Biochemist: A phenylalanine sits on a helix of our target, close to a pair of aspartates. The protein is a bacterial plasmid pRiA4b Orf3-like domain-containing protein, and the binder is a nanobody, numbered sequentially along its chain.

Target: MSKSSIYQLKISWNKKIHRIIAIKGNSSLYKLAEFIIHAYNFDFDHAFGFYNNIKKRYDSTEKYELFADDGYECSPGAKGVSKTYLCDVFEKEKKMLFMFDYGDGWEFIVECIDVLEPTPKIKYPHILEKEGRAPKQYR

Starting nanobody: EVQLVESGGGLVQTGDSLRLSCAASGSISRVLYEAWFRQAPGKQRELVARVMGSGSTYYADFAKVRFTISRDTAKQTVYLQMSSLRPEDTAVYYCAVYASDRTYWGQGTQVTVSS

The two are predicted to dock like this:
């Protein structure tokens, strides 16, 4: 997939609540995590990871974790997030689990629904759709 | 261009306390966590303590009782309070700040604990 392509990602909290975003393929997984959290109006203040086994995170064969960037406190075989790019991870129809805050266990399903050519003069990333009210991160 | 500057290291006796400080030379936006690491001669660098943007803290087993990480966000400064120091705590201590998808590292401050 091309670095210059635009990835349309659906980020679902549950069946009723999601956000659809458009983001460049040369964006890091760190930038993706930050923008997902922005789209849900959370504070970006906890550790996170992306995993390819949505049902059994611990059985994932692709793992990308914040703490793997410097090689500390990460799952065996996990790769970092700051130098891993969307175009190397996602393709149309691929789903990943996004875990944010391992203590509170915020889990989102990230699905690549399309890969498109960029539209001239459009700024990326941006939110294409908001469905449902975001859950509150803190009470 | 932004640099982290550690201070507060030195030579101390077993049982002493030290407070390490780490200050940024400029503004660092969107800090996700601050941490202290240490490296003794011939050993790999190891995490000592970390504080997340949420305020949540983590300590290595050797540090859980004797060391405290804290931060002063107004001063952009992170601290490591070390008490009951032992010779095996002798190491270069490094400050780290993770922000905007990169890790900033200080140059380190030497802590030497004599018998």
């Amino acid at each position: 997939m091309s670095k210059s392509s635009i990835y349309q990602l659906k980020i679902s909290w549950n069946k009723k609540i999601h956000r659809i975003i458009a983001i460049k393929g040369n964006s890091s997984l760190y930038k993706l995590a930050e923008f997902i959290i922005h789209a849900y109006n959370f504070d970006f203040d906890h550790a996170f990871g992306f995993y390819n086994n949505i049902k059994k995170r611990y059985d994932s064969t692709e793992k990308y974790e914040l703490f793997a960037d410097d090689g500390y406190e990460c799952s065996p075989g996990a790769k970092g997030v700051s130098k891993t790019y969307l175009c190397d991870v996602f393709e149309k129809e691929k789903k990943m689990l996004f875990m944010f805050d391992y203590g509170d266990g915020w889990e989102f399903i990230v699905e690549c629904i399309d890969v498109l050519e960029p539209t001239p003069k459009i700024k990326y990333p941006h939110i294409l759709e908001k469905e449902g009210r975001a859950p509150k991160q803190y009470r | 261009e932004v640099q982290l500057v550690e201070s507060g290291g030195g030579l101390v006796q077993t049982g002493d306390s030290l407070r390490l400080s780490c200050a940024a030379s400029g503004s660092i936006s969107r800090v996700l966590y601050e941490a202290w690491f240490r490296q003794a001669p011939g050993k790999q660098r190891e995490l000592v303590a970390r504080v997340m943007g949420s305020g949540s803290t983590y300590y290595a087993d050797f540090a859980k009782v004797r060391f405290t990480i804290s931060r002063d966000t107004a001063k952009q400064t992170v601290y490591l309070q070390m008490s009951s120091l032992r010779p095996e705590d002798t190491a270069v201590y490094y400050c780290a700040v993770y922000a905007s998808d990169r890790t900033y590292w200080g140059q380190g401050t030497q802590v030497t604990v004599s018998s």

Structural biologist: That is the target's Phe67, near Asp69 and Asp70. All structures and binding effects here are predictions from modelled interfaces, not measurements.

Biochemist: I can only afford mutants predicted to bind better. Does Y58S/S100P qualify?

Structural biologist: It doesn't; predicted binding drops sharply. In CDR2, Tyr58 rests against the target's Glu73, which serine hardly reaches. Pro100 in CDR3 gains contact with the target's Tyr30 and Glu34, but the binder's Tyr98 and Leu47 lose packing. Either replacement could be responsible.

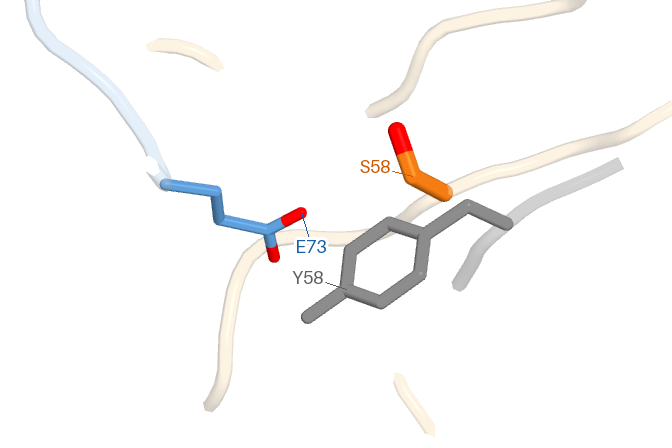
Y58S beside the target's Glu73, with the old side chain gray, the new one orange and target residues blue. In every panel, a dashed line is a polar contact in that particular model; only those that persist from model to model count as bonds in the text.

Biochemist: If the starting design acquires L32T/T103I, which way does binding move?

Structural biologist: Probably nowhere; the prediction is about flat. In CDR1, Thr32 gives up leucine's packing on the target's Phe44 and Asp45 but hydrogen-bonds to Tyr30. Ile103 trades a hydrogen bond to the target's Asp70 for packing on Asp69. These exchanges may cancel.

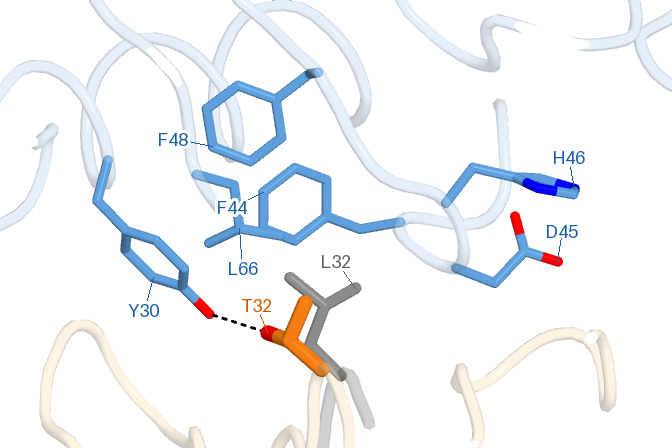
L32T among the target's Tyr30, Phe44, Asp45 and Leu66.

Biochemist: Is S56D/T103L a gain-of-affinity mutant?

Structural biologist: Yes, predicted affinity improves, making it the current lead. Ser56 in CDR2 has no stable partner, whereas Asp56 hydrogen-bonds to the target's His46, despite lying near the target's like-charged Asp101. Leu103 still packs on the target's Asp70, suggesting that threonine's hydrogen bond is dispensable.

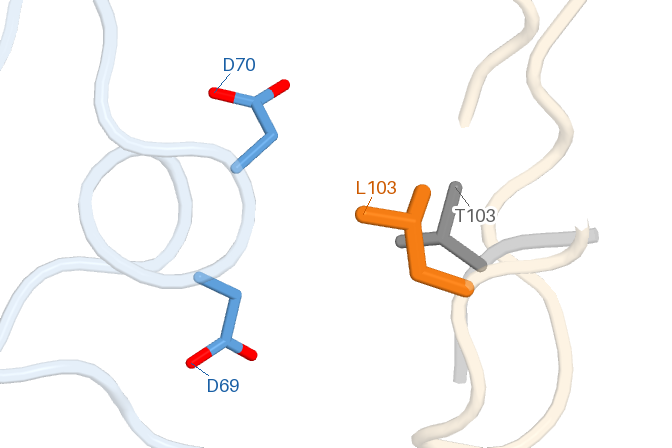
T103L beside the target's Asp69 and Asp70.

Biochemist: True or false: relative to the current lead, G53N/Y58F favors binding.

Structural biologist: False; predicted binding is essentially unaffected. Asn53 leans on the target's Asp45, which glycine only grazes. The binder's Tyr58 now lies against the target's Phe67, and phenylalanine does likewise, so the hydroxyl seems unnecessary.

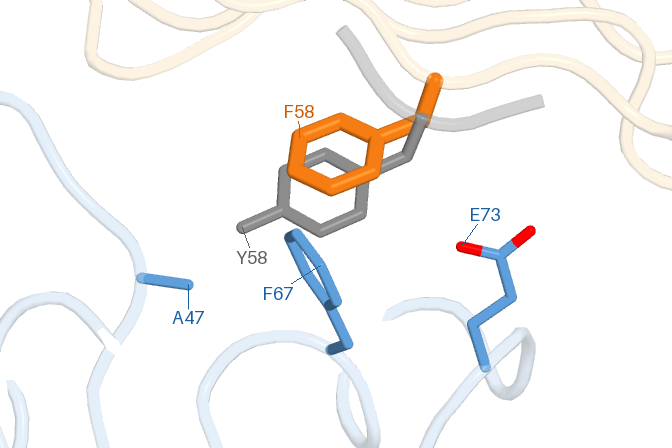
Y58F with the target's Ala47, Phe67 and Glu73.

Biochemist: True or false: Y33S/D101M changes binding very little.

Structural biologist: False; modelled binding deteriorates greatly. Tyr33 in CDR1 covers the target's Leu66 and Phe67 and hydrogen-bonds to Asp70, while serine holds none of them. In CDR3, Met101 touches the target's Tyr30 and Lys31 but lacks aspartate's hydrogen bond to Ser28. Both losses plausibly matter.

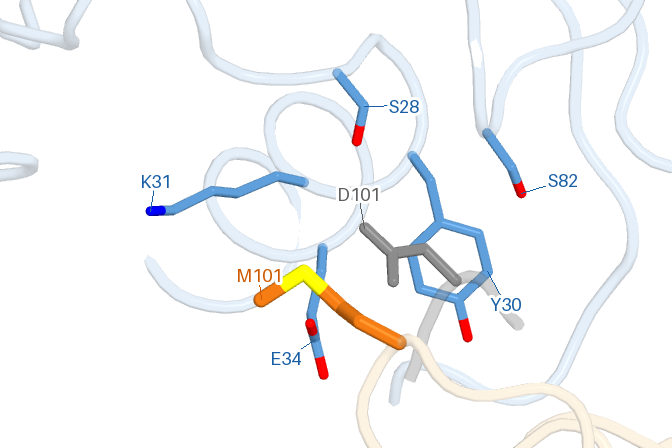
D101M near the target's Ser28, Tyr30 and Lys31.

Biochemist: Does S100Q/D101E earn a place in my budget?

Structural biologist: It does; predicted binding rises, and this becomes the current lead. Glu101 keeps the contacts with the target's Ser28 and Tyr30, adding packing on Lys31 and Ser82 and a salt bridge to Lys31. Gln100, like serine, only brushes that tyrosine. Glutamate's longer reach is the likely explanation, though it isn't tested alone.

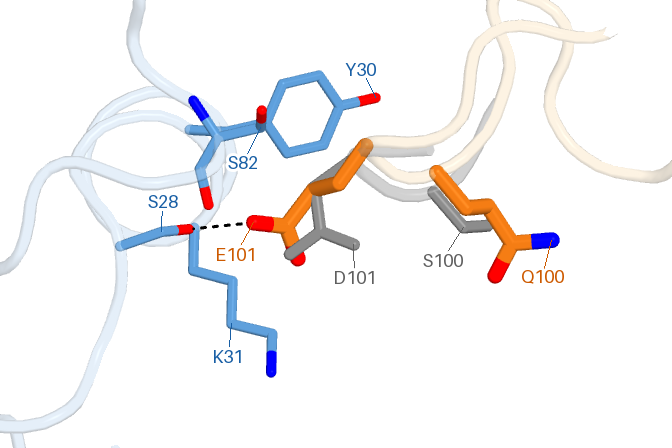
D101E/S100Q with the target's Ser28, Tyr30, Lys31 and Ser82.

Biochemist: Suppose the current lead acquires L32R/R50F. Where does binding go?

Structural biologist: Far downward, most likely; the prediction finds no reliable pose, so the new contacts are unknown. Leu32 normally nestles against the target's Phe44, Asp45 and Leu66. Arg50 in CDR2 packs on the target's Phe67, pairs with Asp70 and hydrogen-bonds to Tyr72's backbone. Phenylalanine cannot supply those polar interactions.

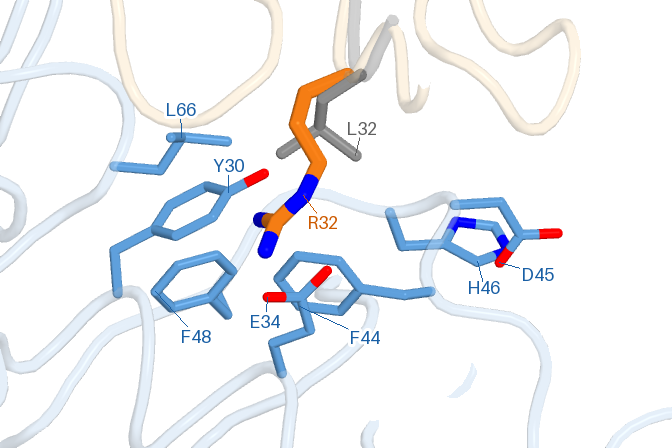
L32R, laid onto the earlier design's pose, near the target's Phe44, Asp45 and Leu66.

Biochemist: Does R30H/E101I gain affinity?

Structural biologist: No, predicted affinity falls steeply. Arg30 in CDR1 only skims the target's Glu34 here, and histidine finds no lasting partner. Ile101 preserves the packing but loses the bonds to the target's Ser28 and Lys31, suggesting that filling this space is insufficient.

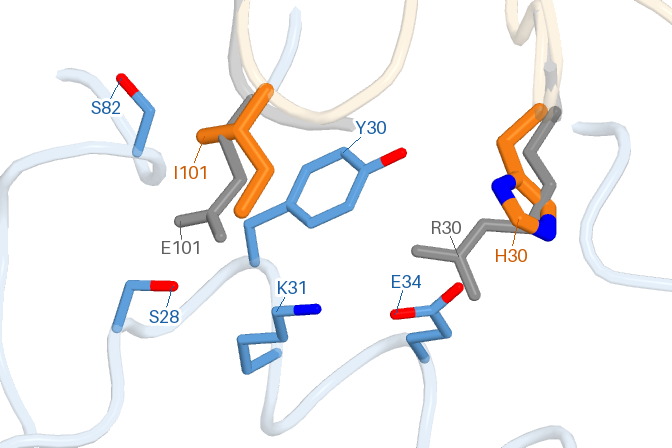
E101I/R30H with the target's Ser28, Tyr30, Lys31 and Glu34.

Biochemist: True or false: L32M/S54Y favors binding.

Structural biologist: False; it is predicted to weaken binding. Met32 exchanges the target's Asp45 for Tyr30. In CDR2, Tyr54 keeps the backbone-to-backbone hydrogen bond with the target's Asp45 and reaches Tyr138, but loses serine's additional bond to the Asp45 backbone. That loss may outweigh the added packing.

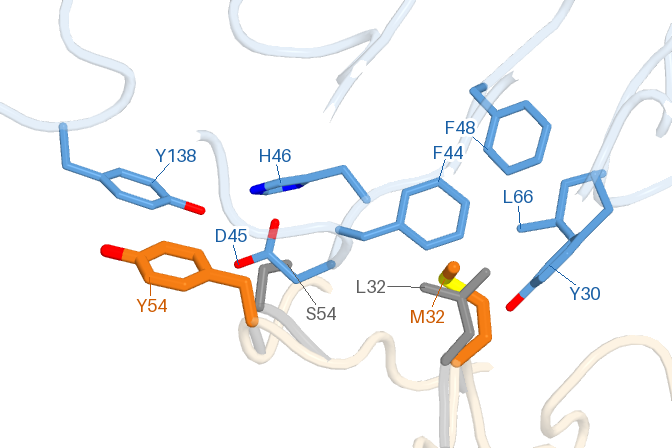
L32M/S54Y with the target's Tyr30, Phe44, Asp45 and Tyr138.

Biochemist: True or false: R50Q/M52Y leaves binding much the same.

Structural biologist: False; computed binding is much worse. Gln50 hydrogen-bonds to the target's Asp70 but loses the salt bridge and the hold on Phe67 and Tyr72. Met52 lies across the target's His46, Ala47 and Phe67; tyrosine gains other contacts but leaves Phe67. The binder's Tyr33 also slips off Leu66 and Phe67, so uncovering that hydrophobic patch may be the cost.

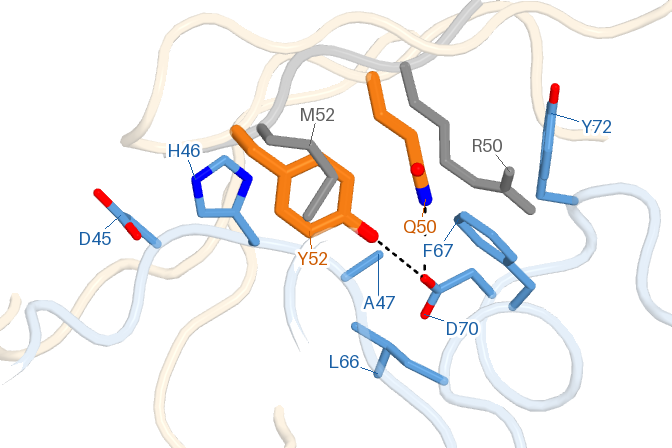
M52Y/R50Q around the target's His46, Phe67, Asp70 and Tyr72.

Biochemist: Is L32F/R50G worth paying for?

Structural biologist: It isn't; predicted binding falls heavily, with no dependable pose. Glycine removes the arginine side chain that bridges the target's Phe67, Asp70 and Tyr72. Phe32 might also crowd leucine's space, but no contacts are available to settle that.

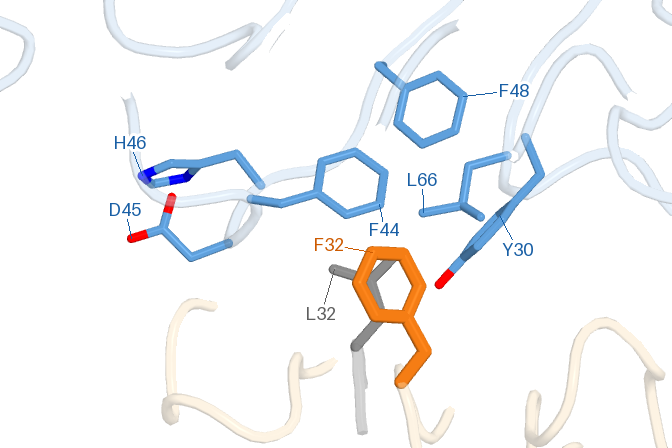
L32F among the target's Phe44, Asp45 and Leu66.

Biochemist: Which direction would S54H/E101H take the current lead?

Structural biologist: Downward, by the prediction. His54 retains serine's contacts and hydrogen-bonds to the target's His46, but the binder's Asp56 loses its own bond there. His101 keeps only the target's Tyr30, so the missing acid is again a suspect.

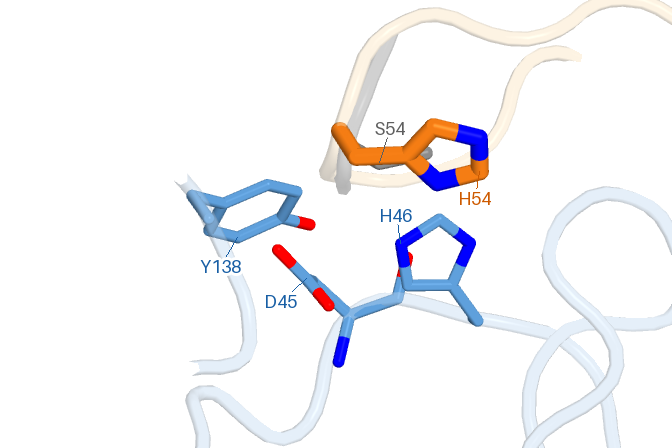
S54H beside the target's Asp45, His46 and Tyr138.

Biochemist: Is G53A/S54G a gain-of-affinity pair?

Structural biologist: Yes, modelled affinity improves, and it becomes the current lead. Ala53 settles against the target's Asp45. Gly54 sheds serine's other contacts but keeps the backbone-to-backbone bond to that aspartate. The contacts alone don't explain the gain; perhaps moving the glycine lets the loop fit more comfortably.

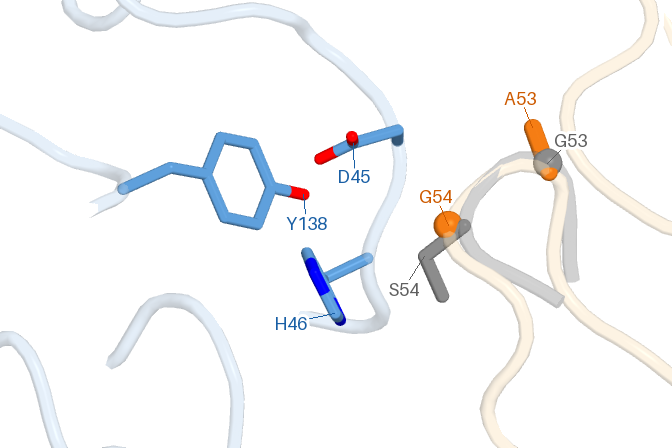
S54G/G53A beside the target's Asp45 and His46.

Biochemist: True or false: Y33W/E101L favors binding.

Structural biologist: False; the prediction strongly disfavors it. Trp33 touches the target's Asp70 but loses tyrosine's hydrogen bond and its packing on Leu66 and Phe67. Leu101, like isoleucine, packs without bonding to the target's Ser28 or Lys31. Both positions seem to need more than hydrophobic bulk.

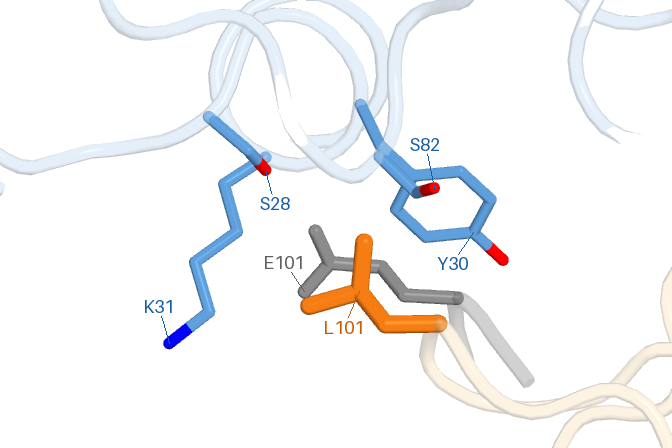
E101L with the target's Ser28, Tyr30, Lys31 and Ser82.

Biochemist: True or false: Y58S/Y98L makes little difference.

Structural biologist: False; expected binding suffers badly. Tyr98 in CDR3 spans the target's Tyr30, Leu66 and Asp69, hydrogen-bonding to the aspartate; leucine retains only Tyr30. Ser58 leaves the target's Phe67, and the binder's Tyr33 loses its hydrophobic contacts too. These aromatic residues may hold one another in place.

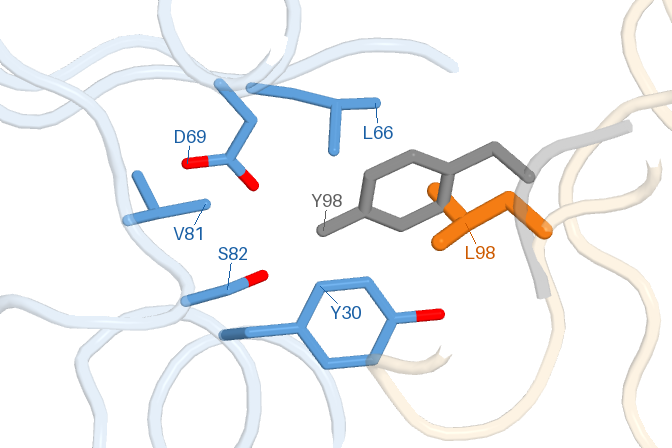
Y98L near the target's Tyr30, Leu66 and Asp69.

Biochemist: Does R50L/Y98L qualify for my budget?

Structural biologist: No; predicted binding goes far down. Leu50 still packs on the target's Phe67 but cannot bond to Asp70 or Tyr72. Leu98 again holds only the target's Tyr30, and the binder's Tyr33 again leaves Leu66 and Phe67. Both leucines remove polar links, which probably contributes.

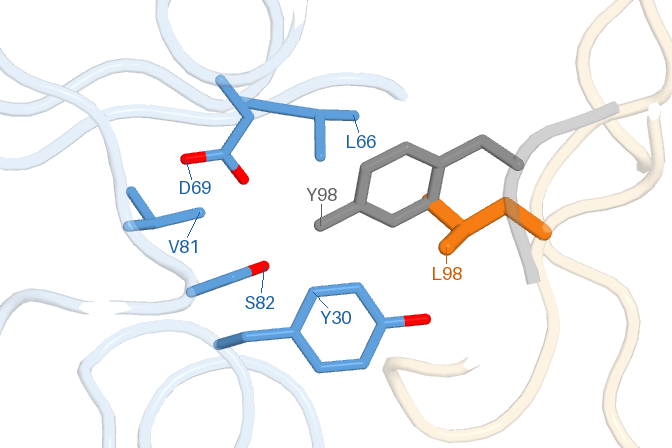
Y98L with the target's Tyr30, Leu66, Asp69 and Val81.

Biochemist: Which design is best overall?

Structural biologist: The one carrying G53A/S54G/S56D/S100Q/D101E/T103L. It is predicted to bind far better than the starting nanobody, with a confidently modelled interface.

Final nanobody: EVQLVESGGGLVQTGDSLRLSCAASGSISRVLYEAWFRQAPGKQRELVARVMAGGDTYYADFAKVRFTISRDTAKQTVYLQMSSLRPEDTAVYYCAVYAQERLYWGQGTQVTVSS

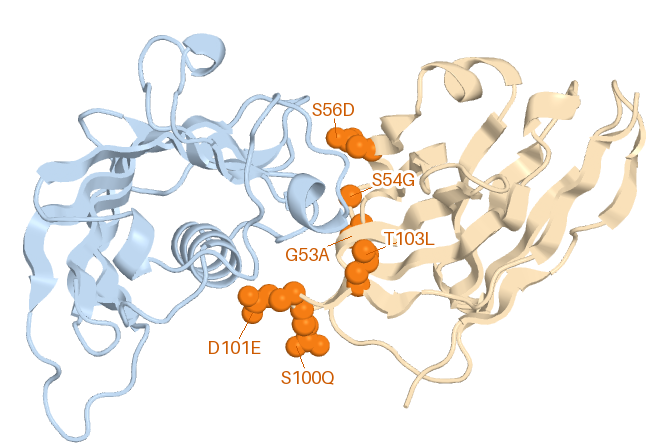
The final complex, with the target pale blue, the binder pale orange and side chains that differ from the start as orange spheres.

Biochemist: So what does this target want from a binder?

Structural biologist: The predictions favor covering its Leu66 and Phe67 while satisfying the neighboring acids. The binder's Tyr33 and Tyr98 combine ring packing with hydrogen bonds to the target's Asp70 and Asp69, respectively, and Arg50 adds a salt bridge to Asp70. The binder's Leu32, Met52 and an aromatic residue at 58 complete the cover, while framework residues Phe37, Arg45 and Leu47 meet the target's Tyr72.

At the edges, they favor glutamate at binder position 101, facing the target's Ser28 and Lys31, small residues at 53 and 54 beside the target's Asp45, and aspartate at 56 for the target's His46. Binder position 103 accepts a hydrophobic side chain.

They argue against replacing the binder's Arg50, Tyr33 or Tyr98, removing the acid at 101, shrinking 58 to serine, or putting a ring at 54. Because every replacement comes paired with another, these preferences for individual positions remain inferences.